Designing a nanobody against a Bacteroidota 3-hydroxyacyl-ACP dehydratase

The chemical problem at this site was how to cover a largely greasy surface without stranding the polar groups scattered through it. Aliphatic and aromatic side chains sat among exposed backbone groups, a glutamine and a lysine, so both shape and hydrogen bonding were in play.

The target was a 3-hydroxyacyl-ACP dehydratase, an enzyme of fatty acid synthesis, from an unclassified Bacteroidota bacterium: MLINDLYKYNIISKTDSEIRASIILNKDNLIYKGHFPNIPITPGVCQILIIKEILKKELKINLMIELLSEVKFLAMHNPLEKAQIESIINYKYTDTGRISVTGLLYSDEIKYLKFKGEFK

The starting binder was a nanobody: QVQLVETGGGLVQPGGSLRLSCAASGFIFGLYDFGWARQVPGKGLEWVSYIYPNGNANYQDSVKGRFTISRDNAKSTVYLQMNSLKPEDTAVYYCATPLIDLDTGESSISWGQGTQVTVSS

Here is the predicted structure of the unmutated complex.
């Protein structure tokens, strides 16, 4: 799990269909040191996993990625430039018992990741 | 699981060119960042170039303008085009990516086996 290793998060707001969270990246995490020293870029795959883990923990369920559609990596995130970012997670249970998810990671006017997927 | 295989190294004279390839398998390539690093003889490992999933790239200052990193998501391959090669570019070149299990969150750095580049008169 990346929670409490790569990042910590706090809930800004939570409804039956939306979670907003504040995320603080650990700039000293080994992923930044071992995977491109001197360029501490949050890997794109880690950003997807951050959203999954927050949703998993807040809904208190096990989640597996079933489908990722419309994945857009928009801007690179450097935790030395911006340690705190935000997420908007929209979710809905489907008729098949899966969860339809849209996720956004951003800071102020900079968007880092947008995706749409289904989890089970 | 991740498998990275570098090819394209060799011996080249100063001013020459080489193109390195990194063939990747075992994961959804389009989700992953990639980098090239090099091991200079008698020195530590240093990064060379980095490419983000959207194609944005960064370079170490000493190679900027001479090296170009690129990716072909359809072929699951990362490239490093190396032009205007200098003797100080002599090194073993490695492709690397963060190996992240999307179900468990277990992480490590996956490395290829390396390919030797030698720039010599």
């Amino acid at each position: 799990m990346l929670i409490n290793d790569l990042y910590k998060y706090n809930i800004i707001s939570k409804t039956d269909s939306e979670i907003r969270a504040s995320i603080i990246l650990n700039k000293d995490n080994l992923i930044y040191k071992g995977h491109f020293p001197n360029i501490p870029i949050t890997p794109g795959v880690c950003q997807i996993l951050i959203i999954k883990e927050i949703l998993k923990k807040e809904l208190k369920i096990n989640l597996m990625i079933e489908l990722l559609s419309e994945v857009k990596f928009l801007a690179m995130h450097n935790p030395l430039e911006k340690a705190q970012i935000e997420s908007i997670i929209n979710y809905k249970y489907t008729d098949t018992g899966r969860i339809s998810v849209t996720g956004l990671l951003y800071s102020d006017e900079i968007k880092y990741l947008k995706f749409k997927g289904e989890f089970k | 699981q991740v498998q990275l295989v570098e090819t394209g190294g060799g011996l080249v004279q100063p001013g020459g060119s080489l193109r390195l390839s990194c063939a990747a398998s075992g994961f959804i390539f389009g989700l992953y960042d990639f980098g090239w690093a090099r091991q200079v003889p008698g020195k530590g490992l240093e990064w060379v170039s980095y490419i983000y999933p959207n194609g944005n790239a960064n370079y170490q200052d000493s190679v900027k303008g001479r090296f170009t990193i690129s990716r072909d998501n359809a072929k699951s391959t990362v490239y490093l085009q190396m032009n205007s090669l200098k003797p100080e570019d002599t090194a073993v070149y490695y492709c690397a990516t963060p190996l992240i299990d999307l179900d468990t969150g277990e992480s490590s750095i996956s490395w290829g086996q390396g390919t030797q580049v030698t720039v010599s008169s």

All structures and binding effects here came from computation, not experiment. Numbering runs sequentially along each chain, without an antibody scheme. Every substitution was in the binder, and each round was compared with the parent, the best design up to that point.

Round 1. G30V added a small branched side chain in CDR1, where Gly30 only grazed target Phe73. It was predicted to improve binding, and the variant became the parent. Val30 still only grazed Phe73, although binder Trp47 gained contact with target His35. The contacts offered little explanation, but valine may have steadied the loop.

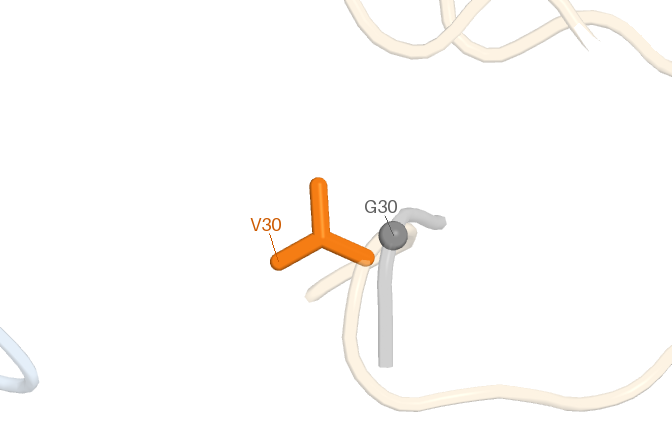
G30V, with no target residue near enough to draw; close-ups show old side chains in gray, new ones in orange and target residues in blue. The close-ups each come from a single predicted structure, whose polar contacts are dashed; the text counts only contacts that most of the models share.

Round 2. Y50L/N54D/L102P changed CDR2 and CDR3. Tyr50 had rested on target His35, Phe36 and Ile41, while Asn54 hydrogen-bonded to the backbone of target Phe73 and Leu74. Leu102 touched target Val45 and Ile65, and its backbone bonded to target Lys52. When these were made, predicted binding went down sharply. The pose shifted, Leu50 kept only Phe36, Asp54 lost the Leu74 bond, and Pro102 disengaged. Binder Leu31 also lost its backbone bond to Val45. Any of these losses could have contributed.

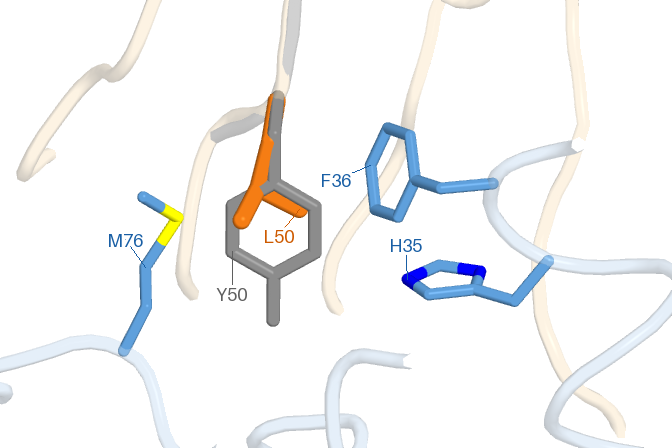
Y50L near target His35, Phe36 and Met76, with the old binder overlaid on the new pose.

Round 3. N58Y put an aromatic ring in CDR2, where Asn58 touched target Phe36. For this substitution, computed binding was much lower. Tyr58 reached target Pro37, Ile39 and Met76, but binder Asn54 lost both bonds to the target backbone and binder Trp47 left target His35. In this setting, accommodating the ring apparently cost more than it returned.

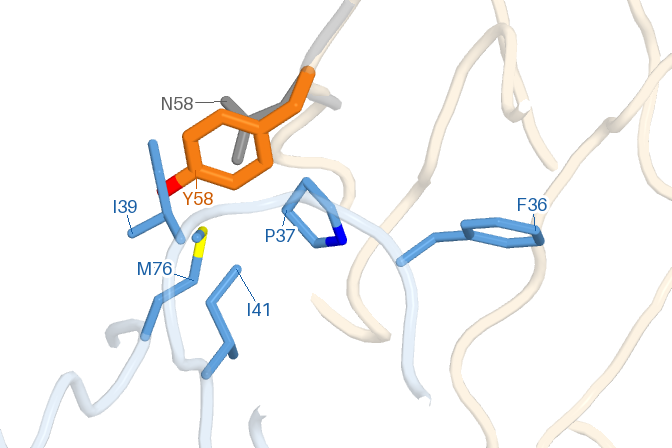
N58Y amid target Phe36, Pro37, Ile39, Ile41 and Met76.

Round 4. N58Y/P98L/I100V combined that tyrosine with two CDR3 substitutions. Pro98 had touched target His35 and Pro43, and Ile100 target Val45 and Cys46. From what the model said, the set likely enhanced binding, and it became the parent. Tyr58 met target Pro37 and Met76, Leu98 reached target Ile31, and Val100 kept Val45. This time Asn54's bonds survived. One or both CDR3 substitutions may have let the binder seat the ring without disturbing its neighbors.

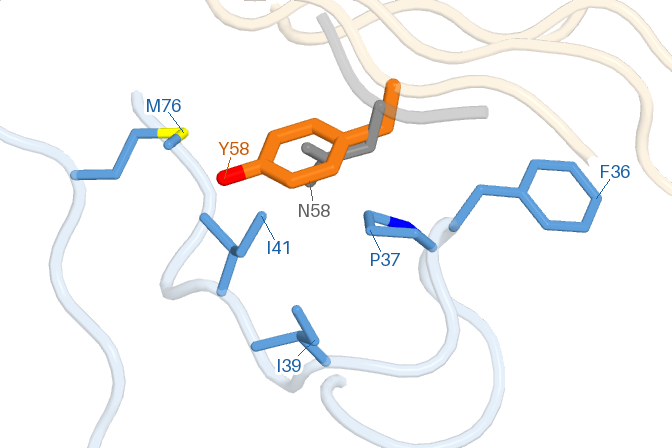
N58Y, made alongside P98L/I100V, with target Phe36, Pro37, Ile39, Ile41 and Met76.

Round 5. P53T/D101S/S107A replaced CDR2's Pro53, which lay against target Phe73, and two CDR3 residues: Asp101, which brushed target Leu49, and Ser107, which had no lasting contact. For predicted binding, the set was inconsequential, so the parent stayed. The new residues behaved much like the old. The pose shifted, and binder Asp33 left target Pro43 and Gly44, but gains elsewhere, including binder Val30 on target Val71, may have compensated.

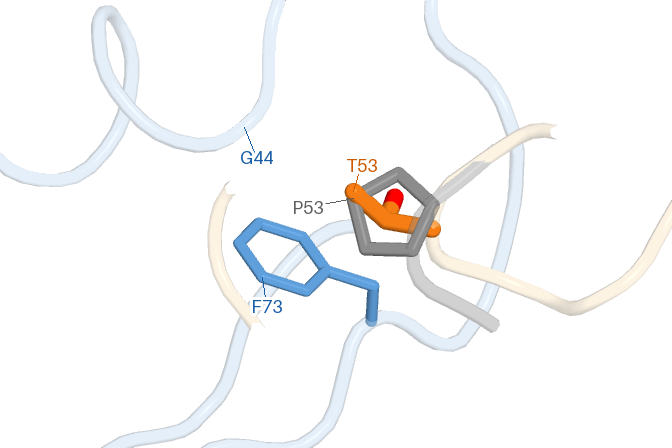
P53T beside target Gly44 and Phe73.

Round 6. Y52H/P53Y/Y58W rearranged the CDR2 aromatics. Tyr52 had touched target Ile41, Phe73 and Met76 and hydrogen-bonded to target Gln47. Pro53 touched Phe73, and Tyr58 touched target Pro37 and Met76. The set was predicted to impair binding. In a shifted pose, Tyr53 took over the Gln47 bond and reached the target's Ile41–Gly44 stretch, while His52 lost Phe73 and Trp58 lost Met76. Tyr53's new contacts apparently could not offset the surrounding disruption.

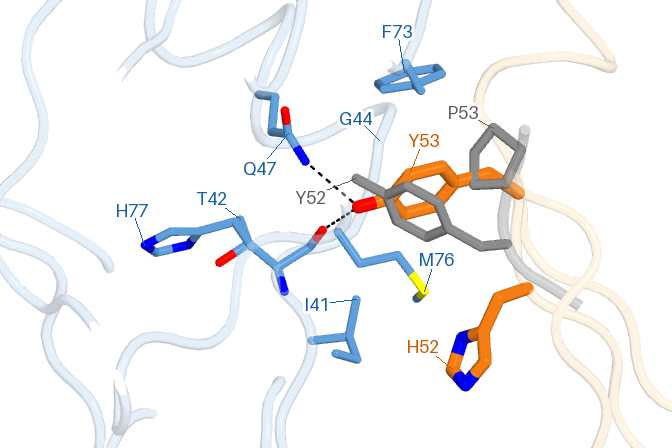
P53Y and Y52H among target Ile41, Thr42, Gly44, Gln47, Phe73 and Met76.

Round 7. F34V shrank a CDR1 residue that had no persistent contact with the target. When it was made, modelled binding went down. Val34 made no contact either, so the interface gave no explanation. This position usually faces a nanobody's core, and the ring may have supported the loop from beneath.

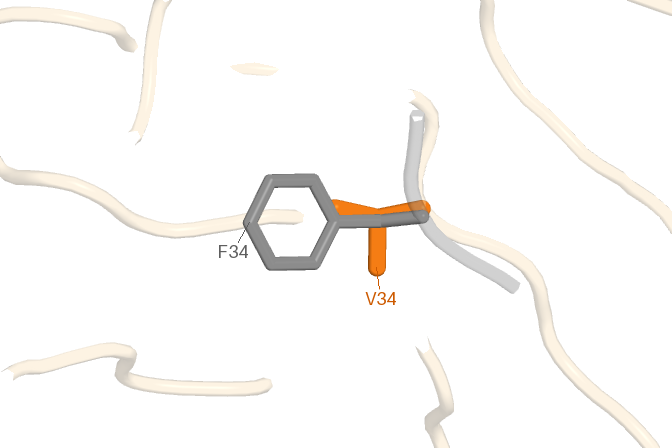
F34V, with no target residue within drawing distance.

Round 8. L102D introduced a charge in CDR3, where Leu102 touched target Ile65 and bonded through its backbone to target Lys52. For L102D, predicted binding was far lower. Asp102 kept the backbone bond and formed a salt bridge with Lys52, but binder Asp103 lost its own bridge and the Ile65 contact vanished. The likely problem was giving up hydrophobic contact merely to move a salt bridge.

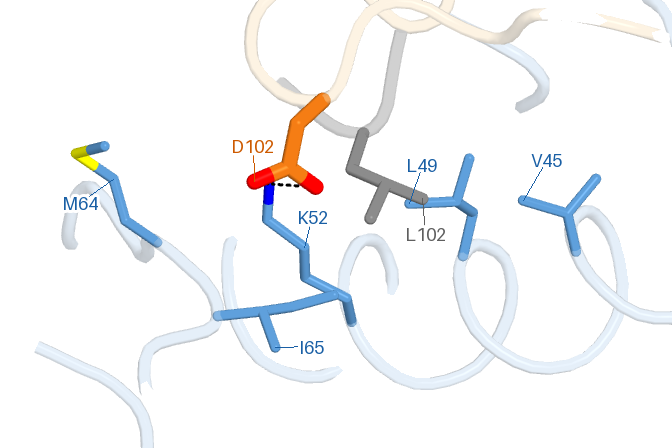
L102D near target Val45, Leu49, Lys52, Met64 and Ile65.

Round 9. D33E lengthened an acidic CDR1 side chain that touched target Pro43 and bonded to the backbone of target Gly44. According to the model, it likely had no effect on binding, and the parent was kept. Glu33 preserved both interactions, reached target Phe36 and hydrogen-bonded to target His35, while binder Asn54 lost its packing against target Phe73. The cost of burying a longer, more flexible acid may have canceled the gains.

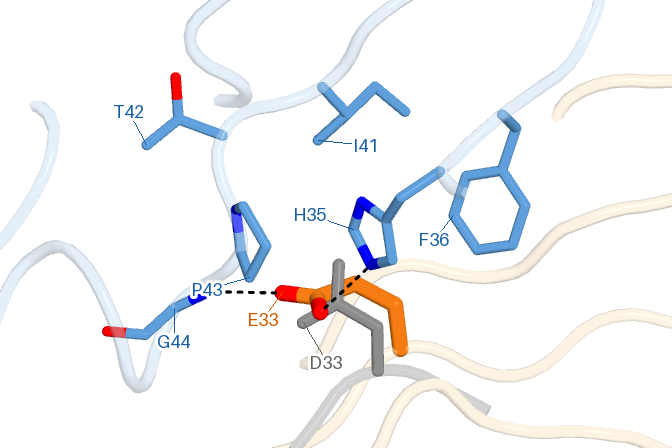
D33E beside target His35, Phe36, Pro43 and Gly44.

Round 10. V30W placed a bulky ring in CDR1, where Val30 only skimmed target Phe73. For computed binding, it was very harmful. Trp30 reached target Leu68 and no other contact was lost, so the contacts did not account for the drop. Given round 1, this position may have had room for a small side chain but not an indole.

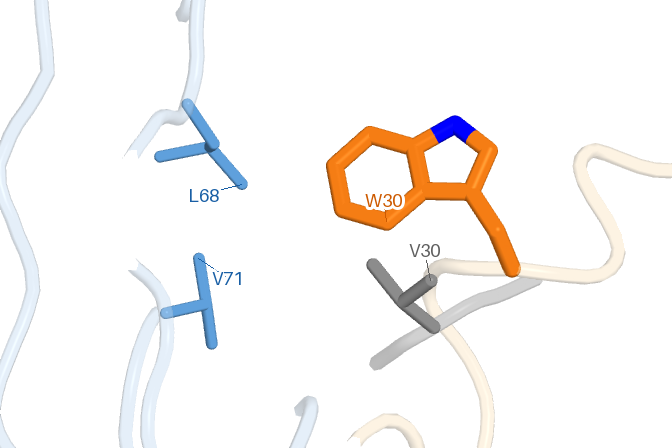
V30W next to target Leu68 and Val71.

Round 11. Y52W/P53L/L102I altered CDR2 and CDR3. Tyr52 had bonded to target Gln47, Pro53 touched target Phe73, and Leu102 engaged target Lys52 and Ile65. The set was predicted to impair binding severely. Trp52 added target Ala75 but lost the Gln47 bond. Leu53 reached target Gly44, from which binder Asp33 detached, and Ile102 traded both leucine contacts for target Leu49. The new greasy contacts seemingly did not repay the lost hydrogen bonds.

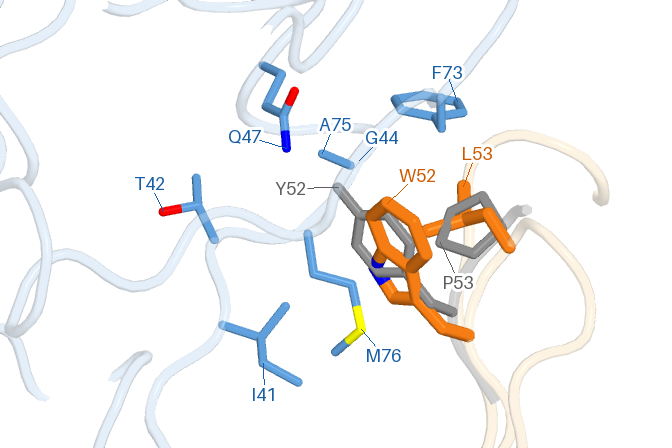
Y52W and P53L among target Ile41, Gly44, Gln47, Phe73, Ala75 and Met76.

Round 12. P53T/L99Y/D101S revisited Pro53, against target Phe73, and Asp101, at the edge of target Leu49. It also replaced CDR3's Leu99, which had no regular target contact. With these made, predicted binding went up, giving a new parent. Thr53 and Ser101 kept the old contacts, and Tyr99 made none. Binder Leu102 gained target Val45, while binder Asp33 left target Pro43 and Gly44, and binder Tyr52 left Phe73. The contrast with round 5 hinted that Tyr99 helped shape CDR3, though it was never tested alone.

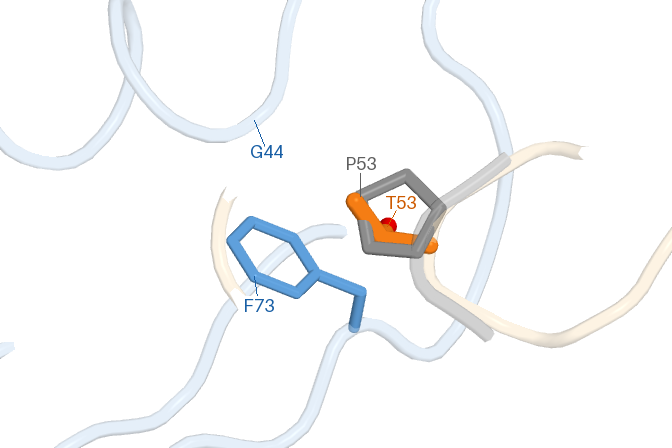
P53T, made alongside L99Y/D101S, with target Gly44 and Phe73.

Round 13. Y52W/S101D/E106P replaced Tyr52, which touched target Ile41 and Met76 and bonded to target Gln47. In CDR3, Ser101 brushed target Leu49 and Glu106 stood clear. For this set, modelled binding was lower. Trp52 gained target Pro37 but lost the Gln47 bond, and binder Tyr58 lost Met76. Asp101 and Pro106 added no contacts. Every replacement of Tyr52 had removed its hydroxyl and fared worse, which was suggestive, although each came with other substitutions.

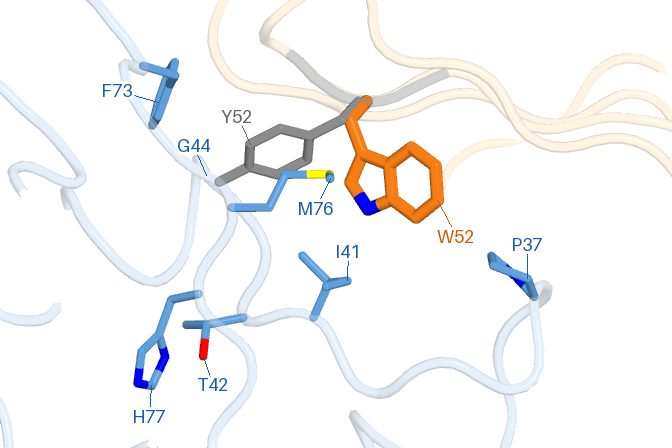
Y52W near target Pro37, Ile41, Phe73 and Met76.

Round 14. L31K/Y58L/Y59V changed CDR1 and CDR2. Leu31 had nestled among target Val45, Ile48, Leu68 and Phe73, with a backbone bond to Val45. Tyr58 covered target Pro37, Ile39 and Met76, and Tyr59 grazed target Phe36. By the model's account, the set likely diminished binding greatly. The binder adopted a different pose, with Lys31 and Val59 out of contact and Leu58 on target Leu74, Ala75 and Met76. Putting a charge into leucine's hydrophobic pocket was the most plausible cause, but it was not isolated.

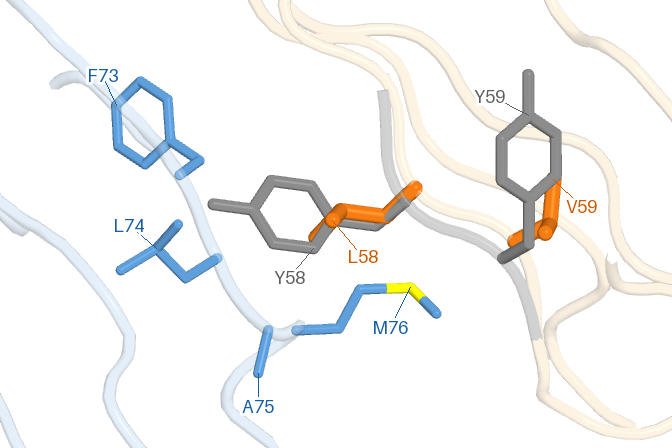
Y58L and Y59V near target Phe73, Leu74, Ala75 and Met76, with the old binder overlaid on the new pose.

Round 15. D103N neutralized a CDR3 residue that by now only skirted target Lys52 and Met64. For predicted binding, it was of little consequence, and the parent stayed. Asn103 still brushed Lys52. The earlier salt bridge was already absent from this parent, so the charge probably had little to contribute.

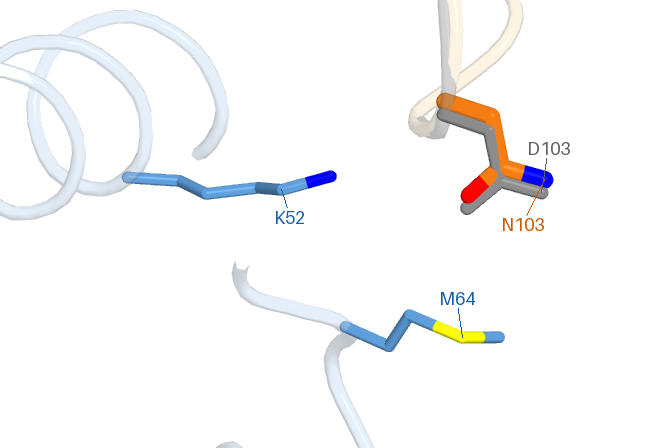
D103N beside target Lys52 and Met64.

The best design was the round 12 parent, carrying G30V/P53T/N58Y/P98L/L99Y/I100V/D101S. It was predicted to bind far better than the start, with a confidently modelled interface.

Its sequence was: QVQLVETGGGLVQPGGSLRLSCAASGFIFVLYDFGWARQVPGKGLEWVSYIYTNGNAYYQDSVKGRFTISRDNAKSTVYLQMNSLKPEDTAVYYCATLYVSLDTGESSISWGQGTQVTVSS

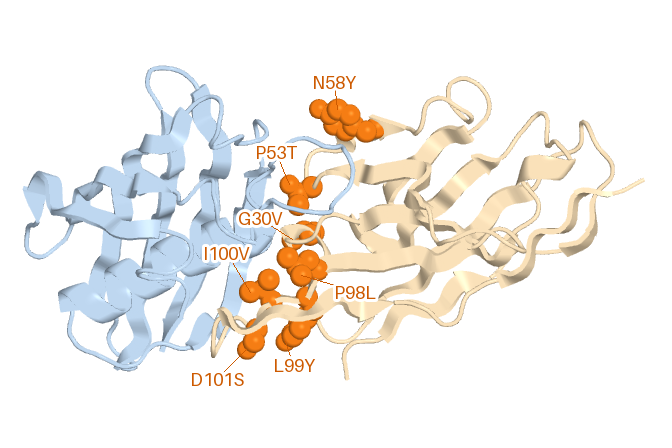
The final complex, with the target in pale blue, the binder in pale orange and side chains that differ from the start as orange spheres.

For this target, the predictions favored well-fitted hydrophobic side chains held by a few hydrogen bonds. Binder Leu31 filled the pocket of target Val45, Ile48, Leu68 and Phe73. Binder Tyr50, Tyr52 and Tyr58 covered target Phe36, Pro37, Ile39, Ile41 and Met76, with Tyr52 also bonding to target Gln47. In CDR3, Leu98 met target Ile31, Val100 met Val45, and Leu102 spanned Val45 and Ile65. The backbones of binder Leu31, Leu102 and Thr104 bonded to target Val45, Lys52 and Met1, respectively.

The predictions also favored a small valine at binder position 30 and retaining Phe34, and they favored Tyr58 only alongside P98L/I100V. They tolerated glutamate at 33 and asparagine at 103. They argued against bulk at 30 and an acid at 102 and, less directly, against a charge at 31 or replacing Tyr52.